The surface that the binder covers is a helical face of translation elongation factor Ts from Paenibacillus, where nonpolar side chains lie among many acidic groups and a few basic ones. The binder is a helical miniprotein of 91 residues. All structures and binding outcomes described here come from computation, and none has been measured.

Target sequence: MTETVNESMNLTDTIELINRYQEIFSRQVKQAYQLGELDEAAYRKFMSESCLLEDIDEINGHFYDMFGQLVDYLQDRLSERIIKEAEFIENIGKDNPKYKEAMQKYDVLCNQLRASVERGRERENNE

Starting binder: MDREFLERVERYLDELEALLRRAERNGGDREAVRDVLRVFYDRLWEVLDLLPDVRPDDDDPDSKERRRSILRRLASILRRYRAIARRLRRR

The predicted pose of the binder on its target:
Amino acid sequence: MTETVNESMNLTDTIELINRYQEIFSRQVKQAYQLGELDEAAYRKFMSESCLLEDIDEINGHFYDMFGQLVDYLQDRLSERIIKEAEFIENIGKDNPKYKEAMQKYDVLCNQLRASVERGRERENNE
Amino acid sequence: MDREFLERVERYLDELEALLRRAERNGGDREAVRDVLRVFYDRLWEVLDLLPDVRPDDDDPDSKERRRSILRRLASILRRYRAIARRLRRR
């Protein structure tokens, strides 16, 4: 057997796999941008990334890394928002009229972080 | 806010950090890392369930710095966990 490509994989199958992964990745990046989780510079970076790949396993590995990097960025942003909201609440105190809204936002952010960790585990195949 | 509660959360974070160090030391042994992360994830869930109760609004001045530390430690723990989990997924 040659060492170049899986014998059941041809150029058309490889192109279709690339297109499928690129579509999924682009949808996730666009959705995050629409929700305000990415700034313009981050959006451009993730939308413009590409790789030259030699076989199907390399293609899968590179796209898997790209999705992982996006998840890392979004979870870091959630963690930063939780910390900043906590600091905001500490600074304004219980008597501030914005206190109730800020505490509700804090609870939402914490729940979003928990949900993000759960989704990440399911994708990462713990076994 | 209950001082005992914050101390309990801190103990969970200590345990999570110890598990991360074990996983990081076993980096090339994929099965050993998976075993550590299985235990890690169960403990992480316990902390994440408690996270909304780490309230930033407690009037206890001695607790304020503990809460800030807890949140920053958790962010670091999550970052380290994701790095390890990603390495397990790569071929």

At the outset, the binder's second helix lies against target Cys110, Arg114 and Val117, and the following loop reaches target Ile89 and Lys94. The third helix presents arginines to target Asp65, Asp72, Asp76 and Glu90. Each variant is made by mutating the template, meaning the best binder design so far.

The variant with L71P and R82K, both in helix 3, ranks far worse than the starting template. Binder Leu71 originally grazes target Ile82, Ile83, Ala86 and Tyr106, while Arg82 forms salt bridges to target Asp72 and Asp76 and a hydrogen bond to Gln75. The variant has no reliable bound model. Proline may disrupt the helix, although this pair alone cannot assign the blame.

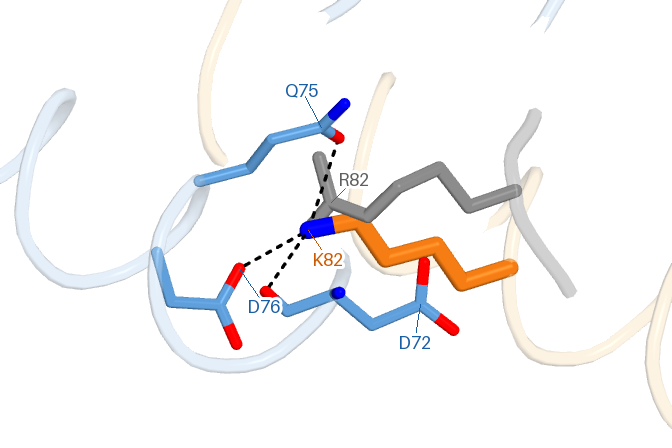
R82K beside target Asp72, Gln75 and Asp76, with the old side chain gray, the new one orange and target residues blue. Dashes in these pictures mark polar contacts in a single prediction; the text counts only contacts that most of the models share.

Combining D49Q with R82Y gives a poorer predicted binder. In helix 2, Gln49 only brushes target Arg114, with which the aspartate formed a salt bridge. Binder Tyr82 retains the hydrogen bond to target Gln75 but cannot pair ionically with Asp72 or Asp76. Lost charge complementarity at either site could explain the decline.

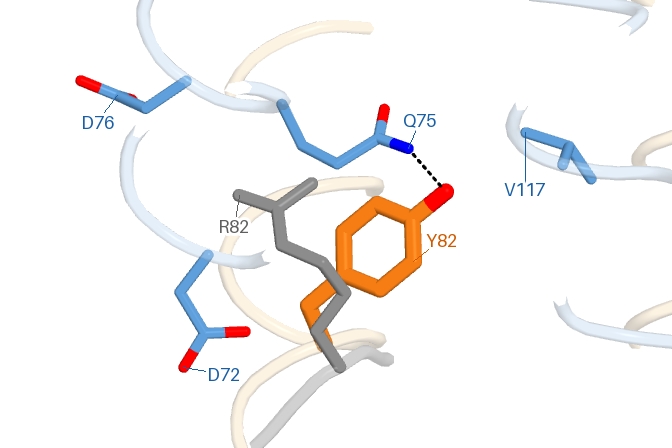
R82Y with target Asp72, Gln75, Asp76 and Val117.

R38K and R89K together are predicted to be neutral. Binder position 38, in helix 2, has no lasting contact with either side chain. Near the end of helix 3, Lys89 still rests on target Tyr64 and Glu124, and a hydrogen bond to the Glu124 backbone replaces the salt bridge, perhaps an even exchange.

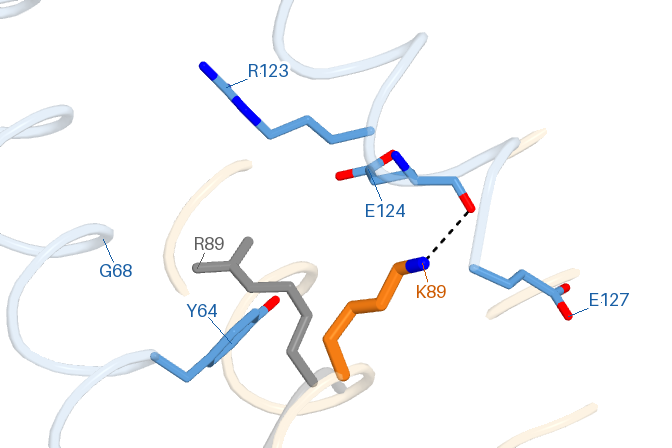
R89K among target Tyr64, Gly68, Arg123, Glu124 and Glu127.

With R82W and R89V, the design ranks worse. The binder gives up arginines that paired with target Asp72, Asp76 and Glu124, and its placement becomes uncertain. Hydrophobic replacements are probably a poor match for these carboxylates, but their separate effects are unknown.

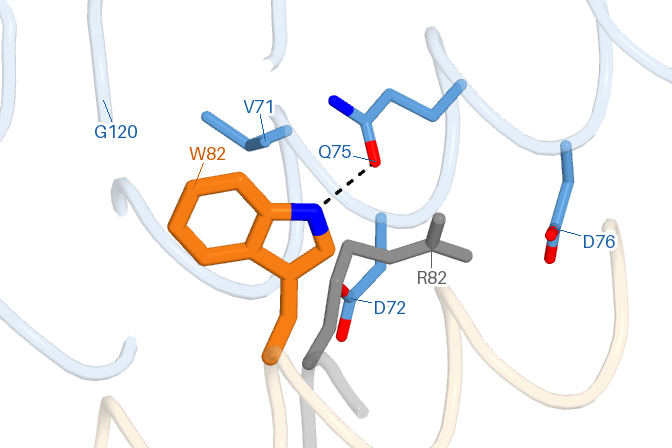
R82W near target Val71, Asp72, Gln75 and Asp76.

The helix 3 mutations R68S and R86E leave the ranking about the same. Binder residue 68 loses its salt bridge to target Glu90, and residue 86 trades its bridge to target Asp72 for a place near the like-charged Asp65. Binder Arg72 gains contact with target Ile83. Either this compensates or the lost bridges contribute little, as is common for solvent-exposed ion pairs.

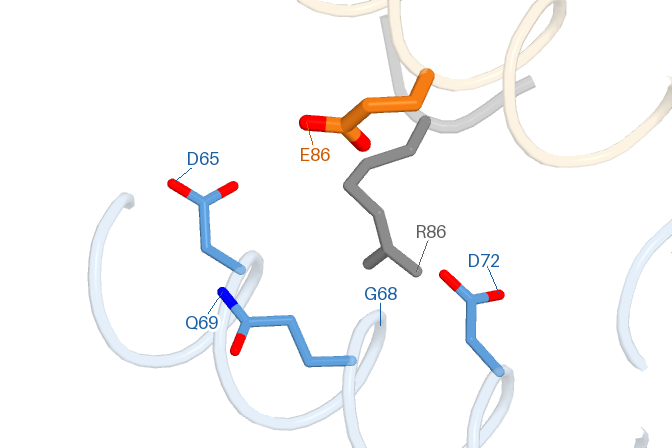
R86E with target Asp65, Gly68, Gln69 and Asp72.

Y41V paired with L71W is predicted to be deleterious. In helix 2, the smaller Val41 still meets target Arg121 but no longer reaches Val117. Binder Trp71 settles against target Ile82, Ile83 and Cys110 and hydrogen-bonds to Tyr106, while binder Pro52 loses its contact with that cysteine. The losses along helix 2 may outweigh whatever the indole adds.

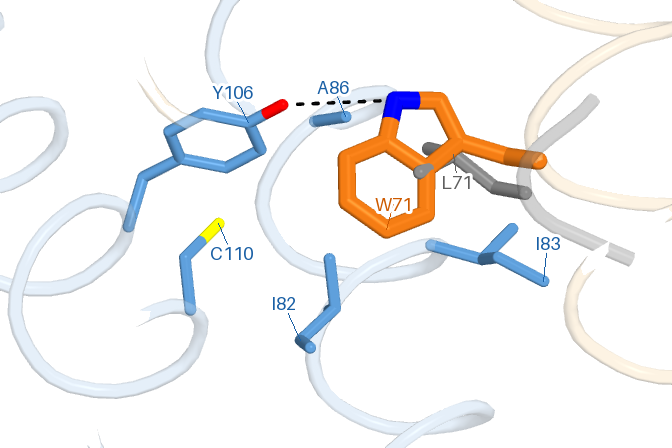
L71W amid target Ile82, Ile83, Ala86, Tyr106 and Cys110.

A variant carrying R38K and R82K ranks about level with the template, which is still the starting design. Binder Lys38 again has no steady partner. Lys82 preserves the salt bridge to target Asp76 and the hydrogen bond to Gln75, and it also bonds to the backbone of Asp72. Since lysine is tolerated here, L71P is the likelier cause of the large drop seen earlier.

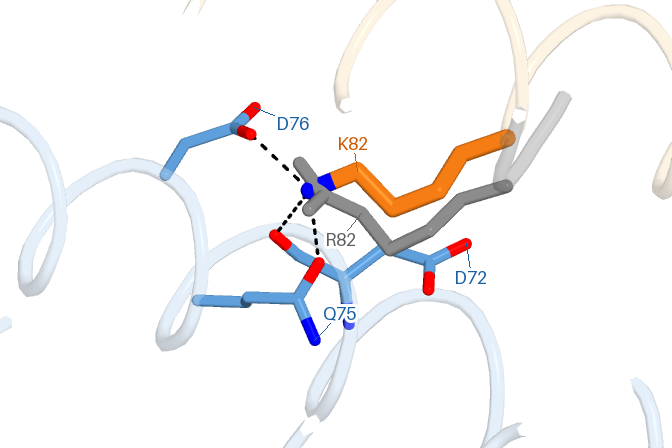
R82K facing target Asp72, Gln75 and Asp76.

D57G together with R86S yields a better predicted binder, which becomes the template. In the loop, Asp57 had touched target Lys94 and hydrogen-bonded to Tyr99, whereas glycine makes no persistent contact. Binder Ser86 abandons the salt bridge to target Asp72 and merely skims Tyr64. These lost contacts do not explain the gain, although glycine might relieve strain in the loop.

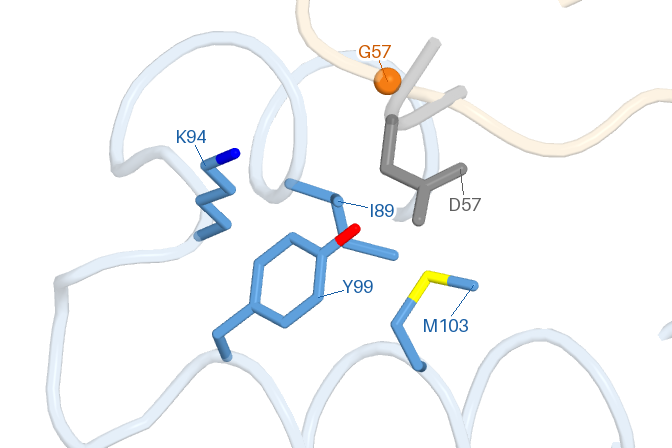
D57G near target Ile89, Lys94, Tyr99 and Met103.

On this template, L71Q with L78M is predicted to be neutral and is not kept. Binder residue 71 shifts from target Ile83 to Ala86 and gains a hydrogen bond to Tyr106. Farther along helix 3, Met78 covers target Leu113 as leucine did, suggesting that another nonpolar chain of similar size can serve there.

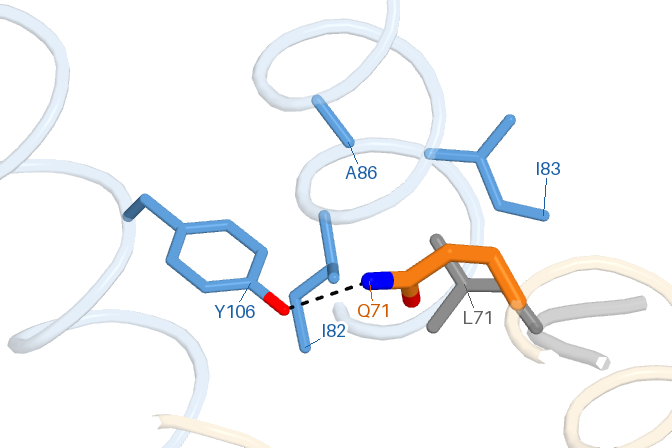
L71Q with target Ile82, Ile83, Ala86 and Tyr106.

Introducing R67Y and R82Y into helix 3 makes a far poorer predicted binder. The template's Arg67 pairs with target Glu90, and its Arg82 with target Asp72 and Asp76. No trustworthy complex emerges for the variant, but uncharged rings cannot replace those salt bridges. Each variant with an aromatic residue at binder position 82 has ranked worse, though always with a second mutation present.

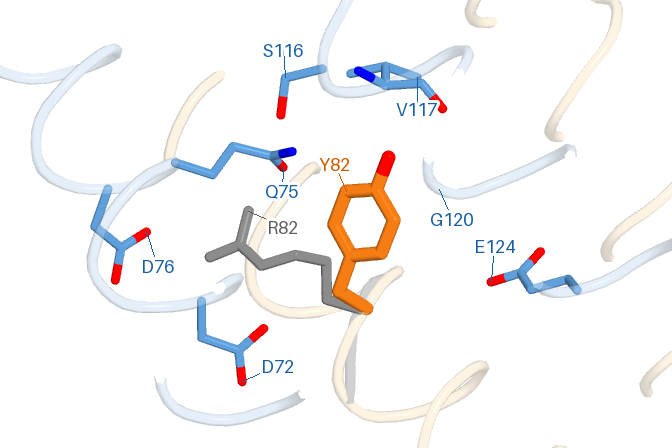
R82Y, with the variant laid onto the earlier design's pose, near target Asp72, Gln75 and Asp76.

D49W and L78S are jointly predicted to be strongly deleterious. The first removes the charge that complemented target Arg114, and the second puts a small polar group where leucine met target Leu113. The modelled arrangement is too uncertain to show new contacts, and either loss could be responsible.

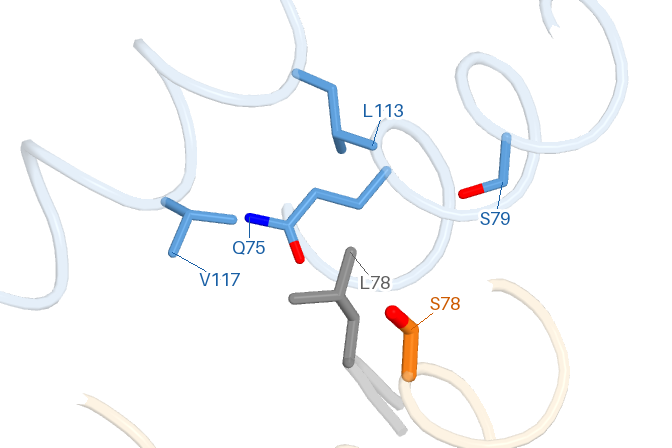
L78S with target Gln75, Ser79, Leu113 and Val117.

The variant bearing R72H and A75H ranks better and takes over as the template. These binder positions, about a turn apart in helix 3, previously made only glancing contacts. His72 now leans on target Ile83, while His75 fits against target Ser79, Glu80 and Ile83 and hydrogen-bonds to the serine. Binder Arg79 also gains a salt bridge to target Glu80. Imidazole offers both a flat face and polar nitrogens, which plausibly suits this mixed surface, though neither histidine is tested alone.

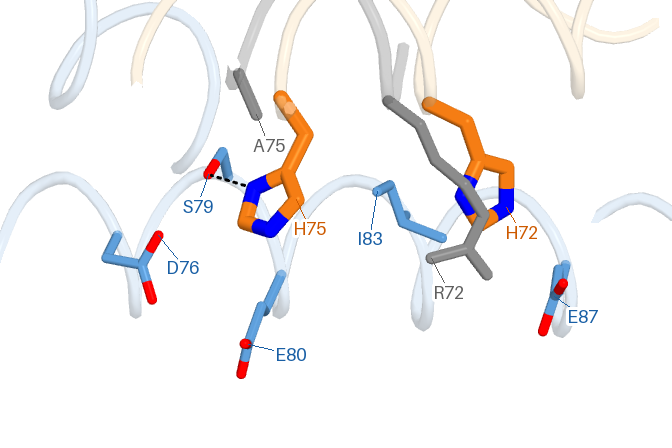
A75H and R72H opposite target Asp76, Ser79, Glu80, Ile83 and Glu87.

When L51F is combined with R90E, the result ranks far worse. In helix 2, Phe51 stays on target Cys110 and reaches Ile82, but the backbone hydrogen bond from this position to target Tyr106 disappears. Near the binder's C terminus, residue 90 loses its faint contact with target Asp65, and neighboring Arg89 leaves target Tyr64 and Gly68. The bulkier ring, the added negative charge near an acidic patch, or both may unsettle the fit.

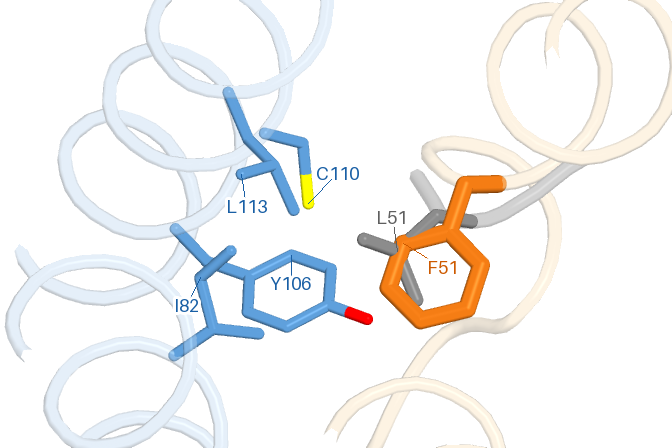
L51F among target Ile82, Tyr106, Cys110 and Leu113.

R55A plus A85Q gives a comparable predicted binder, so the template stands. At the end of helix 2, Ala55 forfeits the salt bridge to target Asp107 but touches Met103 and Tyr106. In helix 3, Gln85 just reaches target Glu124, where alanine had no regular partner. The bridge to Asp107 thus appears dispensable.

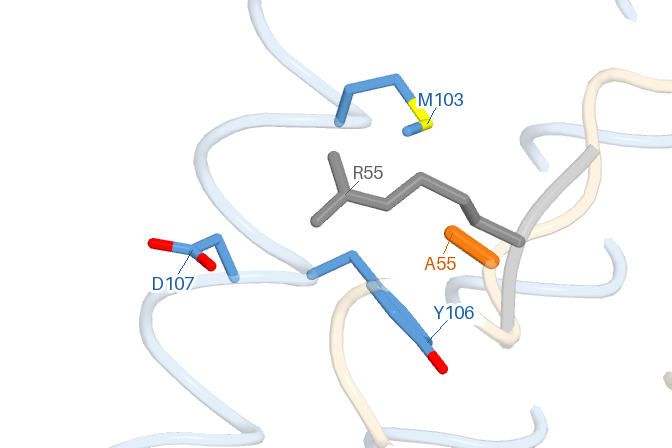
R55A beside target Met103, Tyr106 and Asp107.

Pairing L51F with R55Q is predicted to be highly deleterious. Binder Phe51 again touches target Cys110 without the backbone bond to Tyr106, and binder Leu71 parts from target Ile83. Binder Gln55 keeps contact with target Met103 but lacks the bridge to Asp107. Because losing that bridge was tolerated before, and both Phe51 variants fall sharply, suspicion rests on the phenylalanine.

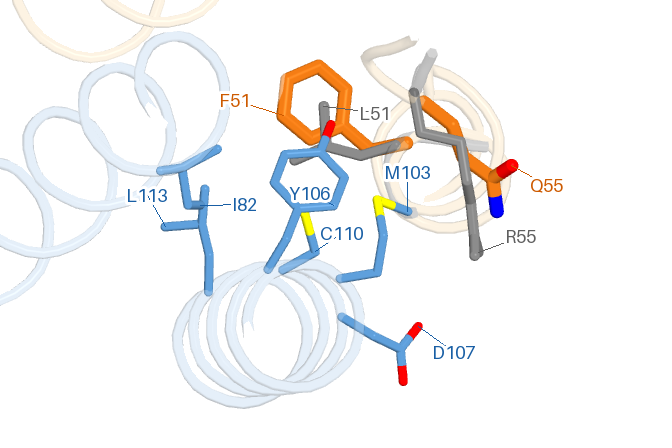
L51F and R55Q with target Ile82, Met103, Tyr106, Asp107, Cys110 and Leu113.

W45F with P56V is predicted to be beneficial, and both mutations are kept. In helix 2, Trp45 lay against target Arg114 and Glu118. The smaller Phe45 retains these partners and adds Val117 and Arg121, while binder Tyr41 gains a hydrogen bond to target Glu124. In the loop, Val56 gives up proline's contacts with target Ile89 and Glu90 and only grazes Met103. Closer seating of helix 2 is a reasonable explanation, but a freer loop could also contribute.

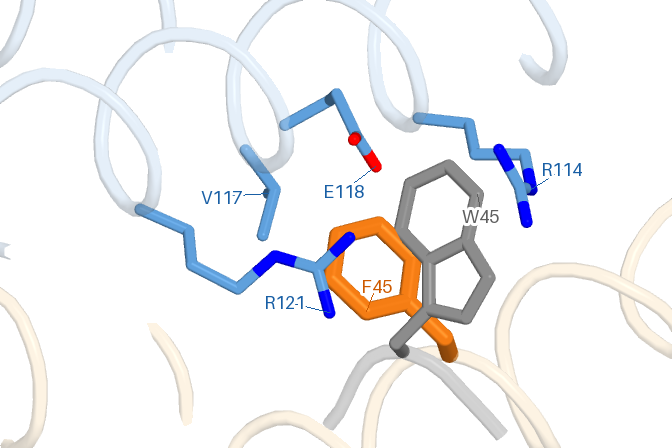
W45F against target Arg114, Val117, Glu118 and Arg121.

This variant is the best design overall, carrying W45F, P56V, D57G, R72H, A75H and R86S. It ranks far better than the starting binder, and its interface is predicted with confidence.

Final binder: MDREFLERVERYLDELEALLRRAERNGGDREAVRDVLRVFYDRLFEVLDLLPDVRVGDDDPDSKERRRSILHRLHSILRRYRAIASRLRRR

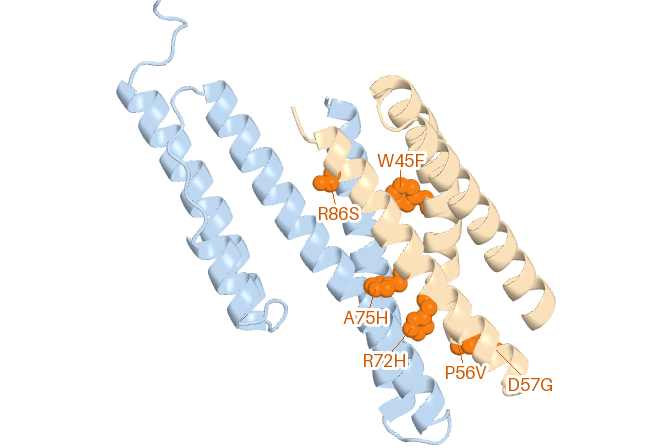
The whole final complex, with the target pale blue, the binder pale orange and side chains that differ from the start as orange spheres.

Against this target, the predictions favor a binder that covers the nonpolar strip of target Cys110, Leu113 and Val117 with side chains of well-matched size. Binder Tyr41, Leu44, Phe45, Leu48, Leu51, Pro52 and Leu78 provide that cover, with methionine tolerated at 78 and Asp49 alongside to complement target Arg114. On helix 3, they favor histidines at 72 and 75 over target Ser79 and Ile83, followed by positive charge toward the target's acidic stretch from Asp72 to Glu80. Binder Arg79 and either arginine or lysine at 82 and 89 supply that charge. The salt bridges from binder positions 55, 68 and 86 seem expendable, as do the original loop contacts at 56 and 57.

The predictions most consistently disfavor phenylalanine at binder position 51 and aromatic residues at 82. Proline at 71 also looks harmful. Shrinking Tyr41, removing the acid at 49 and placing serine at 78 all occur in poorer predicted binders and are best avoided, although accompanying mutations leave their individual costs uncertain.